# Side-chain replacements in a minibinder against a DUF177 protein

The target is a DUF177 domain-containing protein. Its site has two parts: a leucine-rich helical stretch near the C-terminus, and a neighbouring surface of short strands and cysteine-bearing loops.

Target sequence: MTSGPGSPTLEDVLITPFDLQKEPLVFTQTIAPGTIEYAADTSQIGPLPVEGKADLIVEHRGPSEEVEDIRVRASYDGRFEVLCARCLDPVDVPLKGSFDLLFRPEEADAESGERAITEDETEIGYYGKNGLLLEDVVREQVLLTLPGRTLCTQDCKGLCANCGQNLNTNPCKCAETAVDPRWNALQGLAGSLKQ

The binder has 81 residues arranged in three helices.

Starting sequence: SIERMLNARAIKLVEKRLKERPEYKSWSKEEKREEYERKVEEAKRLIQKHRSSFHQIVKELSGFSLNDTLNRIAFEIVEMT

Structure prediction before any mutation:
């Protein structure tokens, strides 16, 4: 990725082994909403403060083989808008978290294909020749920490399986055969989509 | 954007519909992933292909909340996948 002067680029914290050889990196960042693209159903509300540090860890894999790992320890405290798993209304989710992660250089495990990496190795990541962007680490950790299933209320009735009506706000009208005339625009859509 | 909001809803509906299929529990992990990806890809393609129509429908549906309108559009899209 390249950026030039005056480009609308992020002010990123780039973590490299070269810089960490000099001293650990201590960071305190506030990430603006819209800076990080999370999941399709997830948006950041307001600022996301992130603070922590990064260290270099040298691991020995055998005779004359040293690998430079980056350890990132951080905490964050933010708010997110996530779609309810049942009715798809947006839900305001406050989220605080912390993480302590190890990142290996990509070439250290290059003999393994991505399919060779087991799902059990979720706490070990990889960084490329350009280093490790803090925002990428934060994005991944937020996505892992958010509830797998968010509900607007414990008793959410969800959507009608036939028409998609939010059952929390209105009863389903499918059995009545009467259709609100304002939905007539959608009737043509179904035919158009089949073509 | 409307396209982003529809993608989010369609993706969640695909997940829900696949898990509701009786045969889903008997699928391998690979079969679950492949069918999910196929459905999501087709939903995104339909949303992109018909984006101007969806913009118009959102404008024409007065009296309904934006969330209700987006849910109904996403529902129709996923029905077509």
């Amino acid at each position: 990725m390249t950026s030039g002067p005056g480009s609308p680029t992020l002010e990123d914290v780039l973590i490299t082994p070269f810089d960490l050889q000099k001293e650990p990196l201590v960071f305190t960042q506030t990430i603006a909403p819209g800076t990080i693209e999370y999941a399709a159903d997830t948006s950041q509300i307001g600022p996301l403060p992130v603070e922590g540090k990064a260290d270099l860890i040298v691991e020995h894999r055998g005779p004359s083989e040293e690998v430079e790992d980056i350890r990132v320890r951080a905490s964050y405290d933010g708010r997110f808008e996530v779609l309810c798993a049942r009715c798809l209304d947006p839900v305001d989710v406050p989220l605080k978290g912390s993480f302590d992660l190890l990142f290996r250089p990509e070439e250290a495990d290059a003999e393994s294909g991505e399919r060779a990496i087991t799902e059990d190795e979720t706490e070990i990541g990889y960084y490329g020749k350009n280093g490790l962007l803090l925002e990428d680490v934060v994005r991944e950790q937020v996505l892992l920490t958010l509830p797998g299933r968010t509900l607007c209320t414990q008793d959410c009735k969800g959507l009608c399986a036939n028409c998609g009506q939010n059952l929390n706000t209105n009863p389903c009208k499918c059995a009545e055969t009467a259709v609100d005339p304002r939905w007539n625009a959608l009737q043509g859509l179904a035919g158009s989509l089949k073509q | 954007s409307i396209e982003r909001m529809l993608n989010a809803r369609a993706i969640k509906l695909v997940e829900k519909r696949l898990k509701e299929r009786p045969e889903y529990k008997s699928w391998s992990k690979e079969e679950k992933r492949e069918e999910y990806e196929r459905k999501v890809e087709e939903a995104k393609r339909l949303i992109q292909k018909h984006r101007s129509s969806f913009h118009q429908i959102v404008k024409e549906l007065s009296g309904f909340s934006l969330n209700d309108t987006l849910n109904r559009i996403a529902f129709e899209i996923v029905e077509m996948t």

All structures and binding outcomes here are computed predictions, not measurements. Every replacement is in the binder, and each mutant is compared with the working design, the best one up to that point.

## 1. T69→Y + N71→L + F75→H

On binder helix 3, T69 grazes target W183, N71 hydrogen-bonds to the target's C87 backbone and touches L88, and F75 lies along the target's A161–G164 loop. The mutant is predicted to destabilize the complex severely and is dropped.

The model cannot place it reliably. Leucine cannot make asparagine's hydrogen bond, and histidine is more polar than phenylalanine, but any of the replacements could be responsible.

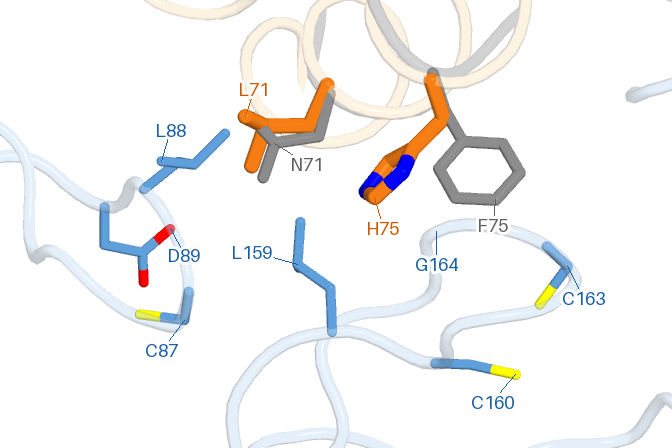
N71→L and F75→H overlaid on the earlier pose, with old side chains gray, new ones orange, and target residues, including C87, L88 and C163, blue. Throughout, dashed lines are the polar contacts of just the one model drawn; the discussion ignores those that don't recur across predictions.

## 2. F64→W + F75→T

F64, in the binder loop before helix 3, rests against target D180, R182 and W183, while F75 covers target A161–G164. By the model, this mutant is far less likely to bind, and it is set aside.

No dependable binding mode emerges. Threonine may be too small to cover the target loop, or tryptophan too bulky beside W183.

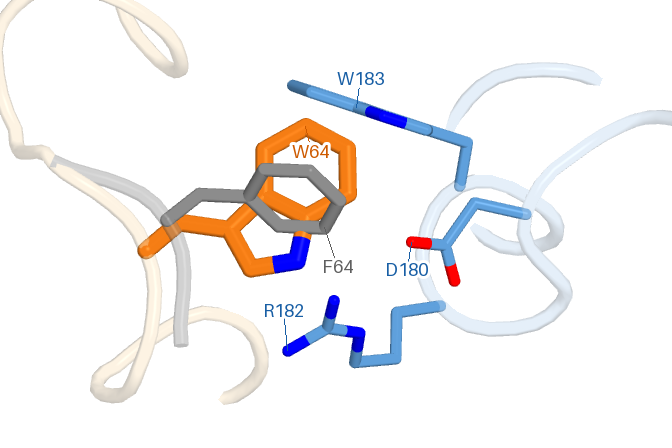
F64→W overlaid on the earlier pose, beside target D180, R182 and W183.

## 3. E76→L

E76, on binder helix 3, only brushes target L189, A190 and L193. The modelled interface improves greatly, and L76 enters the working design.

The leucine settles against target L186. Elsewhere, binder I11 reaches target A40 and I73 reaches L189, while binder L61 and F64 let go of target R182 and D180, respectively. The gain probably comes from exchanging a carboxylate, costly to strip of water, for a side chain that matches this nonpolar surface.

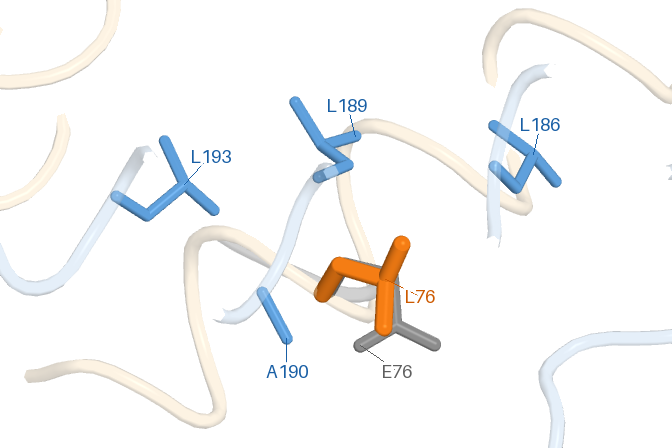
E76→L among target L186, L189, A190 and L193.

## 4. F64→D + T69→V

Binder F64 leans on target R182 and W183, and T69 sits at the edge of the same tryptophan. The pair is expected to reduce affinity sharply and is not kept.

The binder's position becomes uncertain. Aspartate could in principle pair with target R182, but it probably cannot stand in for an aromatic ring against W183.

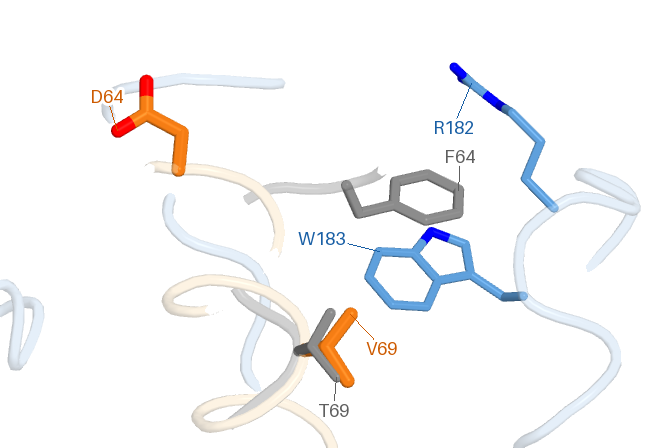
F64→D and T69→V overlaid on the earlier pose, with target R182 and W183.

## 5. T69→V + M80→A

T69 makes only glancing contact with target W183, and M80, near the binder's end, touches target L193 and K194. This combination is predicted to be helpful, and both replacements carry forward.

V69 now sits against W183, plausibly because a methyl suits the indole better than a hydroxyl does. A80 keeps L193 but gives up K194. Neither can be credited alone, though valine's presence here points to F64→D as the trouble in mutant 4.

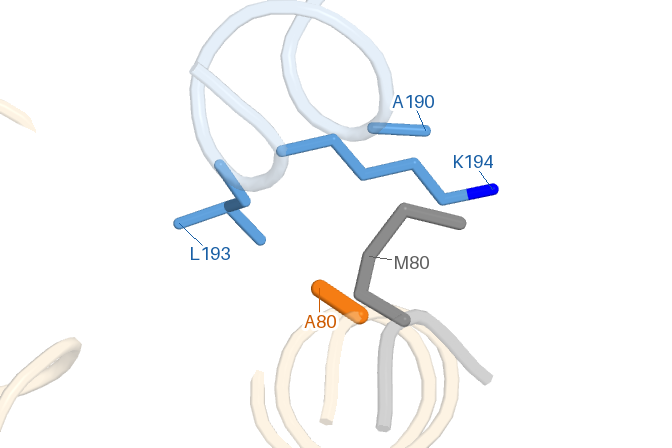
M80→A beside target A190, L193 and K194.

## 6. K19→E + S53→Q + F54→I

Binder K19 and S53 have no lasting contact with the target, whereas F54, on helix 2, meets target L189 and L193. The mutant is predicted to stabilize the complex and becomes the working design.

Q53 hydrogen-bonds to target S192 and the G188 backbone while lying against L189. I54 retains L189, and E19 stays out of the interface. Binder L46 and H50 gain contacts along the same target helix, although L76 loses touch with L189. Glutamine's longer reach is an attractive explanation, but it is not tested alone.

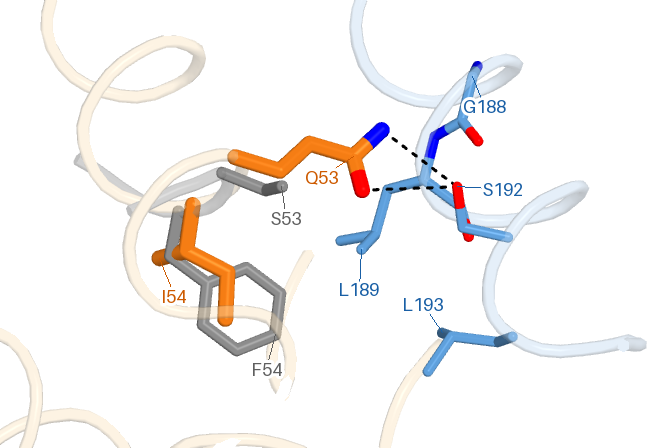
S53→Q and F54→I with target G188, L189, S192 and L193.

## 7. A8→R

A8, on binder helix 1, lightly touches target A40 and L83. The modelled interface deteriorates, so alanine stays.

The arginine hydrogen-bonds to the target's D41 backbone, forms a salt bridge with target E81 and lies on L83, which binder R9 no longer contacts. The new bonds do not explain the result. Displacing R9 and immobilizing a long charged side chain may cost more than they return.

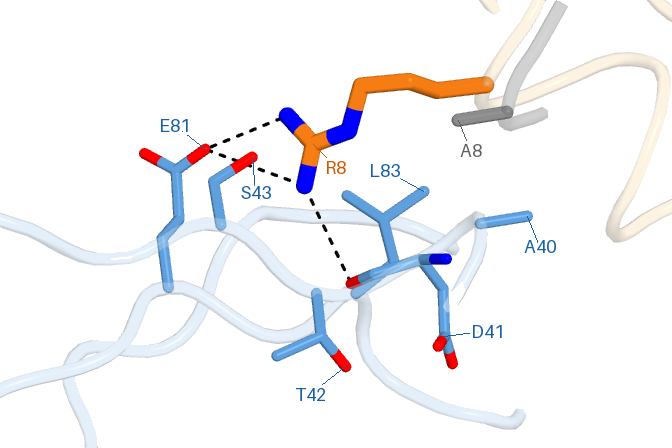
A8→R near target A40, D41, E81 and L83.

## 8. D68→L + F75→R

Binder D68 hovers near target Q165, N166, T169, N170 and W183, and F75 spans target A161–G164. A large loss of affinity is expected, and the working design is unchanged.

L68 reaches W183. R75 hydrogen-bonds to the backbone of A161 and N162 but no longer covers C163 or G164, and binder N71 and R72 lose their bonds to target C87 and Q165. Polar contacts may be a poor exchange for a flat ring on this loop, though L68 could share the blame.

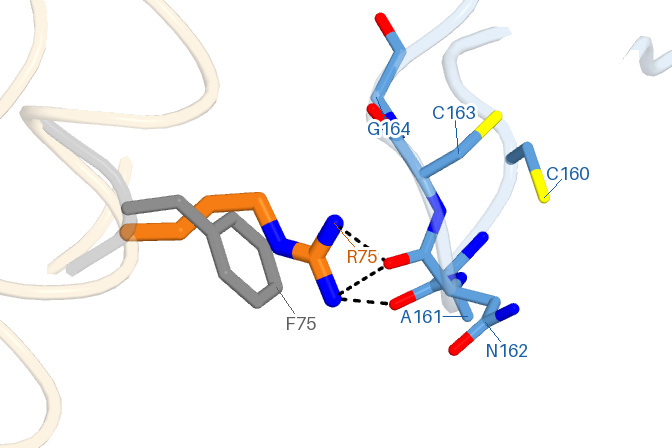
F75→R against the target loop from C160 to G164.

## 9. L13→F

L13, on binder helix 1, contacts target L88. Phenylalanine here is predicted to be harmful and is not adopted.

The ring keeps L88 and adds target L159, so the contacts offer no clear cause. It may simply fit the space less comfortably than leucine.

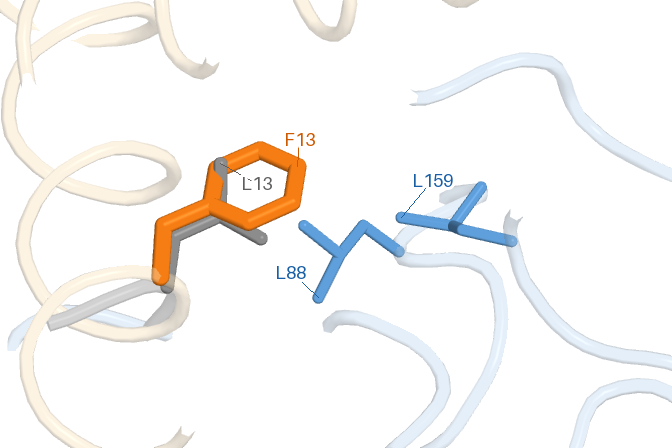
L13→F with target L88 and L159.

## 10. R4→K + I11→Q + L61→M

Binder R4 skims target T42 and S43, I11 skims target A40, and L61 nestles among target W183, A185 and L186. The model makes this mutant less likely to bind, and it is discarded.

K4 and Q11 remain peripheral, near target E37 and A40. M61 holds only W183, so lost packing against A185 and L186 is the likeliest cause.

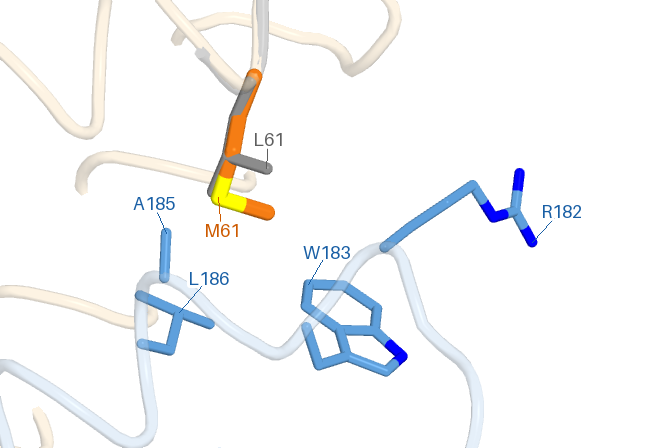
L61→M beside target R182, W183, A185 and L186.

## 11. R9→F + H50→M + L76→W

Binder R9 lies across target L83 and L88, H50 meets target L189, S192 and L193, and L76 rests on target L186 and A190. Together the replacements are predicted to be very harmful, and none is retained.

The model finds no convincing arrangement for the complex. Tryptophan may overfill the space at position 76, but the other replacements also disturb established contacts.

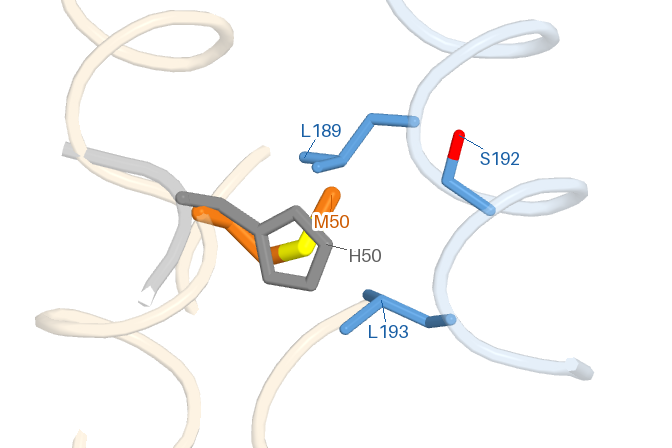
H50→M with target L189, S192 and L193.

## 12. F64→I + R72→N + I73→Y

Binder F64 contacts target R182 and W183. R72 hydrogen-bonds to target Q165 while lying along W183 and L186, and I73 touches target L189. The modelled interface deteriorates badly, and the mutant is dropped.

I64 keeps the same partners, N72 bonds to target Q165 and K173 but leaves L186, and Y73 spans L186 and L189. Meanwhile, binder Q53 loses its hold on target G188, L189 and S192, perhaps because the bulky tyrosine shifts the target helix.

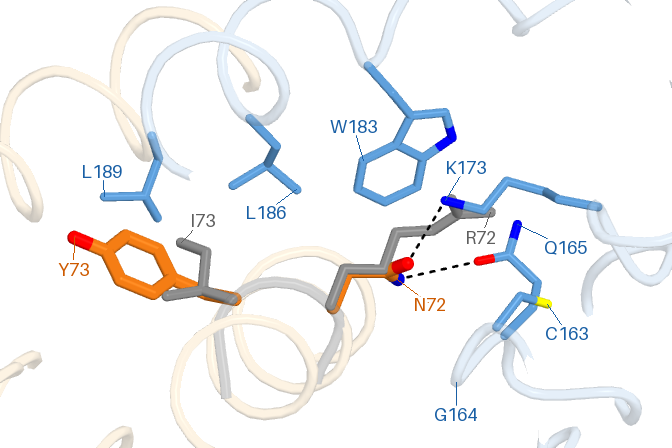
R72→N and I73→Y near target Q165, K173, W183, L186 and L189.

## 13. A8→I + I57→L + L76→F

Binder A8 is just within reach of target A40 and L83, I57 sits on target A185 and L189, and L76 on target L186 and A190. This set is expected to reduce affinity greatly and goes no further.

I8 engages target A40, D41 and L83, L57 adds L186, and F76 keeps leucine's partners. However, binder R9, I54 and L61 lose target L88, L189 and A185, respectively, suggesting that the reshaped side chains crowd out their neighbours.

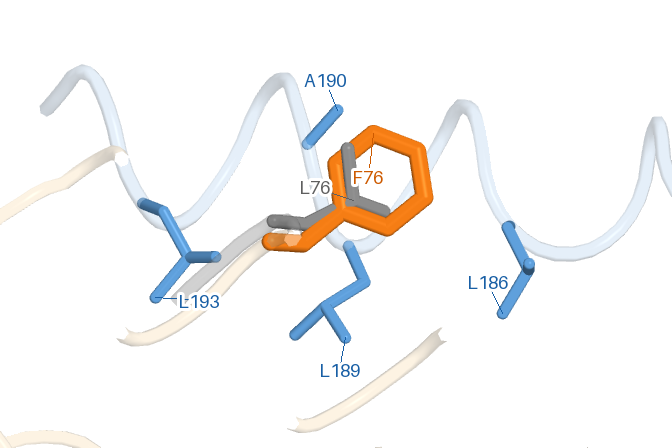
L76→F among target L186, L189, A190 and L193.

## 14. I11→A + D68→L + L76→F

Binder I11 grazes target A40, D68 lies loosely by the target's Q165 loop and W183, and L76 contacts target L186 and A190. The mutant is predicted to destabilize the complex, so the working design stands.

A11 and F76 keep their predecessors' contacts, and L68 meets W183. As in mutant 8, binder N71 and R72 lose their hydrogen bonds to target C87 and Q165. That implicates the shared D68→L in the rearrangement, without clearing F76.

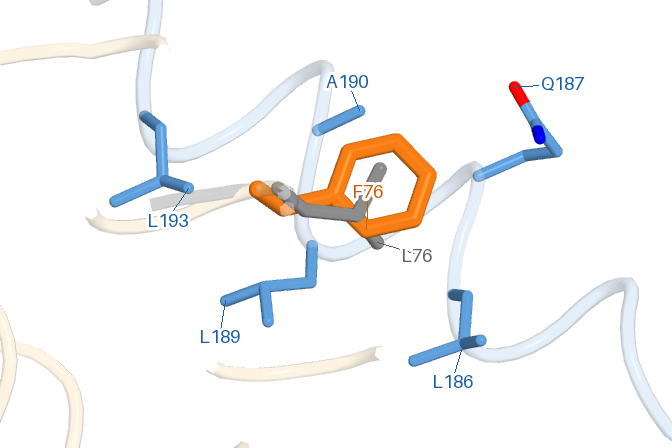
L76→F with target L186, Q187, L189, A190 and L193.

## 15. F64→G + I77→L

Binder F64 covers target R182 and W183, and I77 touches target L193. Binding is less likely by the model, and neither replacement is kept.

L77 still meets L193, but G64 makes no stable contact and binder L61 slips off target A185. Losing the ring and loosening the loop probably account for the decline.

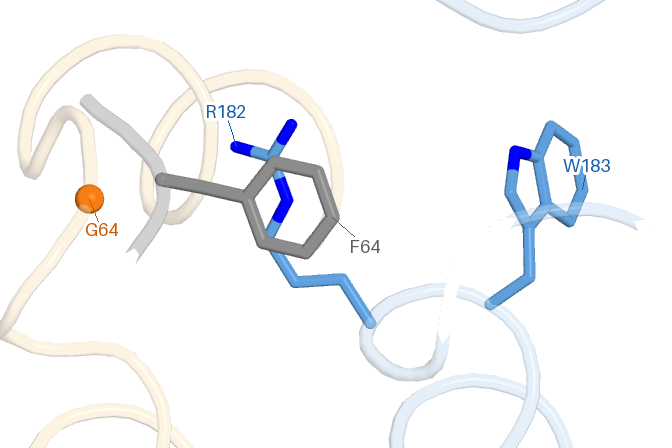
F64→G beside target R182 and W183.

## 16. L13→K

Binder L13 makes a nonpolar contact with target L88. Lysine is expected to reduce affinity, so leucine remains.

K13 finds no consistent partner, and binder F75 loses target G164. Taken with mutant 9, this suggests that the position suits a medium-sized aliphatic side chain.

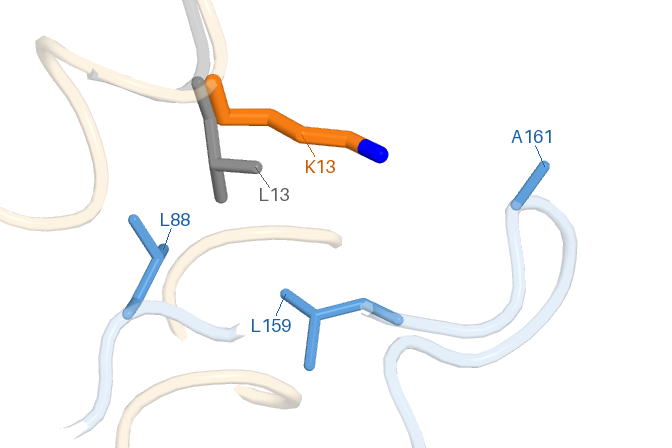
L13→K near target L88, L159 and A161.

## 17. I54→W + I57→V + D68→H

Binder I54 and I57 share target L189, I57 also touches A185, and D68 skirts the target's Q165 loop and W183. The combination is predicted to be harmful and is not carried forward.

H68 hydrogen-bonds to the target's C163 backbone and contacts G164, Q165 and W183. W54 keeps L189, but V57 only brushes L186. Binder H50 and Q53 both lose L189, and Q53 also loses its bond to G188. Poorer packing along helix 2 may outweigh the gains at the loop.

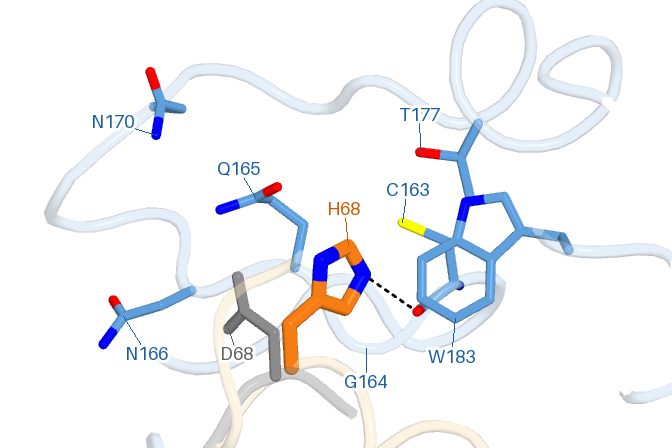
D68→H with target C163, G164, Q165 and W183.

## The final design and what the target wants

The best design overall is mutant 6, which carries K19→E + S53→Q + F54→I + T69→V + E76→L + M80→A. Its interface is confidently modelled, and it is predicted to bind far better than the start.

Final sequence: SIERMLNARAIKLVEKRLEERPEYKSWSKEEKREEYERKVEEAKRLIQKHRSQIHQIVKELSGFSLNDVLNRIAFLIVEAT

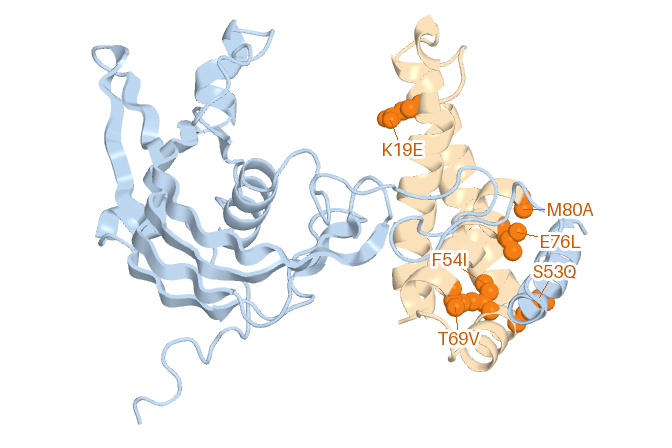
The final complex, with the target pale blue, the binder pale orange, and side chains that differ from the start as orange spheres.

The predictions favor a largely aliphatic binder face against the target's W183–L193 stretch, built from I54, I57, L61, V69, I73, L76 and I77. Leucine in place of glutamate at 76 is the one gain isolated by a single replacement. Around that face, they favor binder F64 against target R182 and W183, along with hydrogen bonds from binder Q53 to target G188 and S192, from N71 to C87, and from R72 to Q165. On the other part of the site, they favor binder F75 across the target's A161–G164 loop, R9 and L13 against target L88, and a salt bridge from K12 to target D41.

The model disfavors arginine at binder position 8, and either phenylalanine or lysine at 13. Every mutant that replaces F64, D68 or F75, or puts an aromatic ring at 76, also fares worse, although each includes other changes. Extra contacts alone are no guide: the predictions favor side chains that fit while leaving the main packing and hydrogen bonds in place.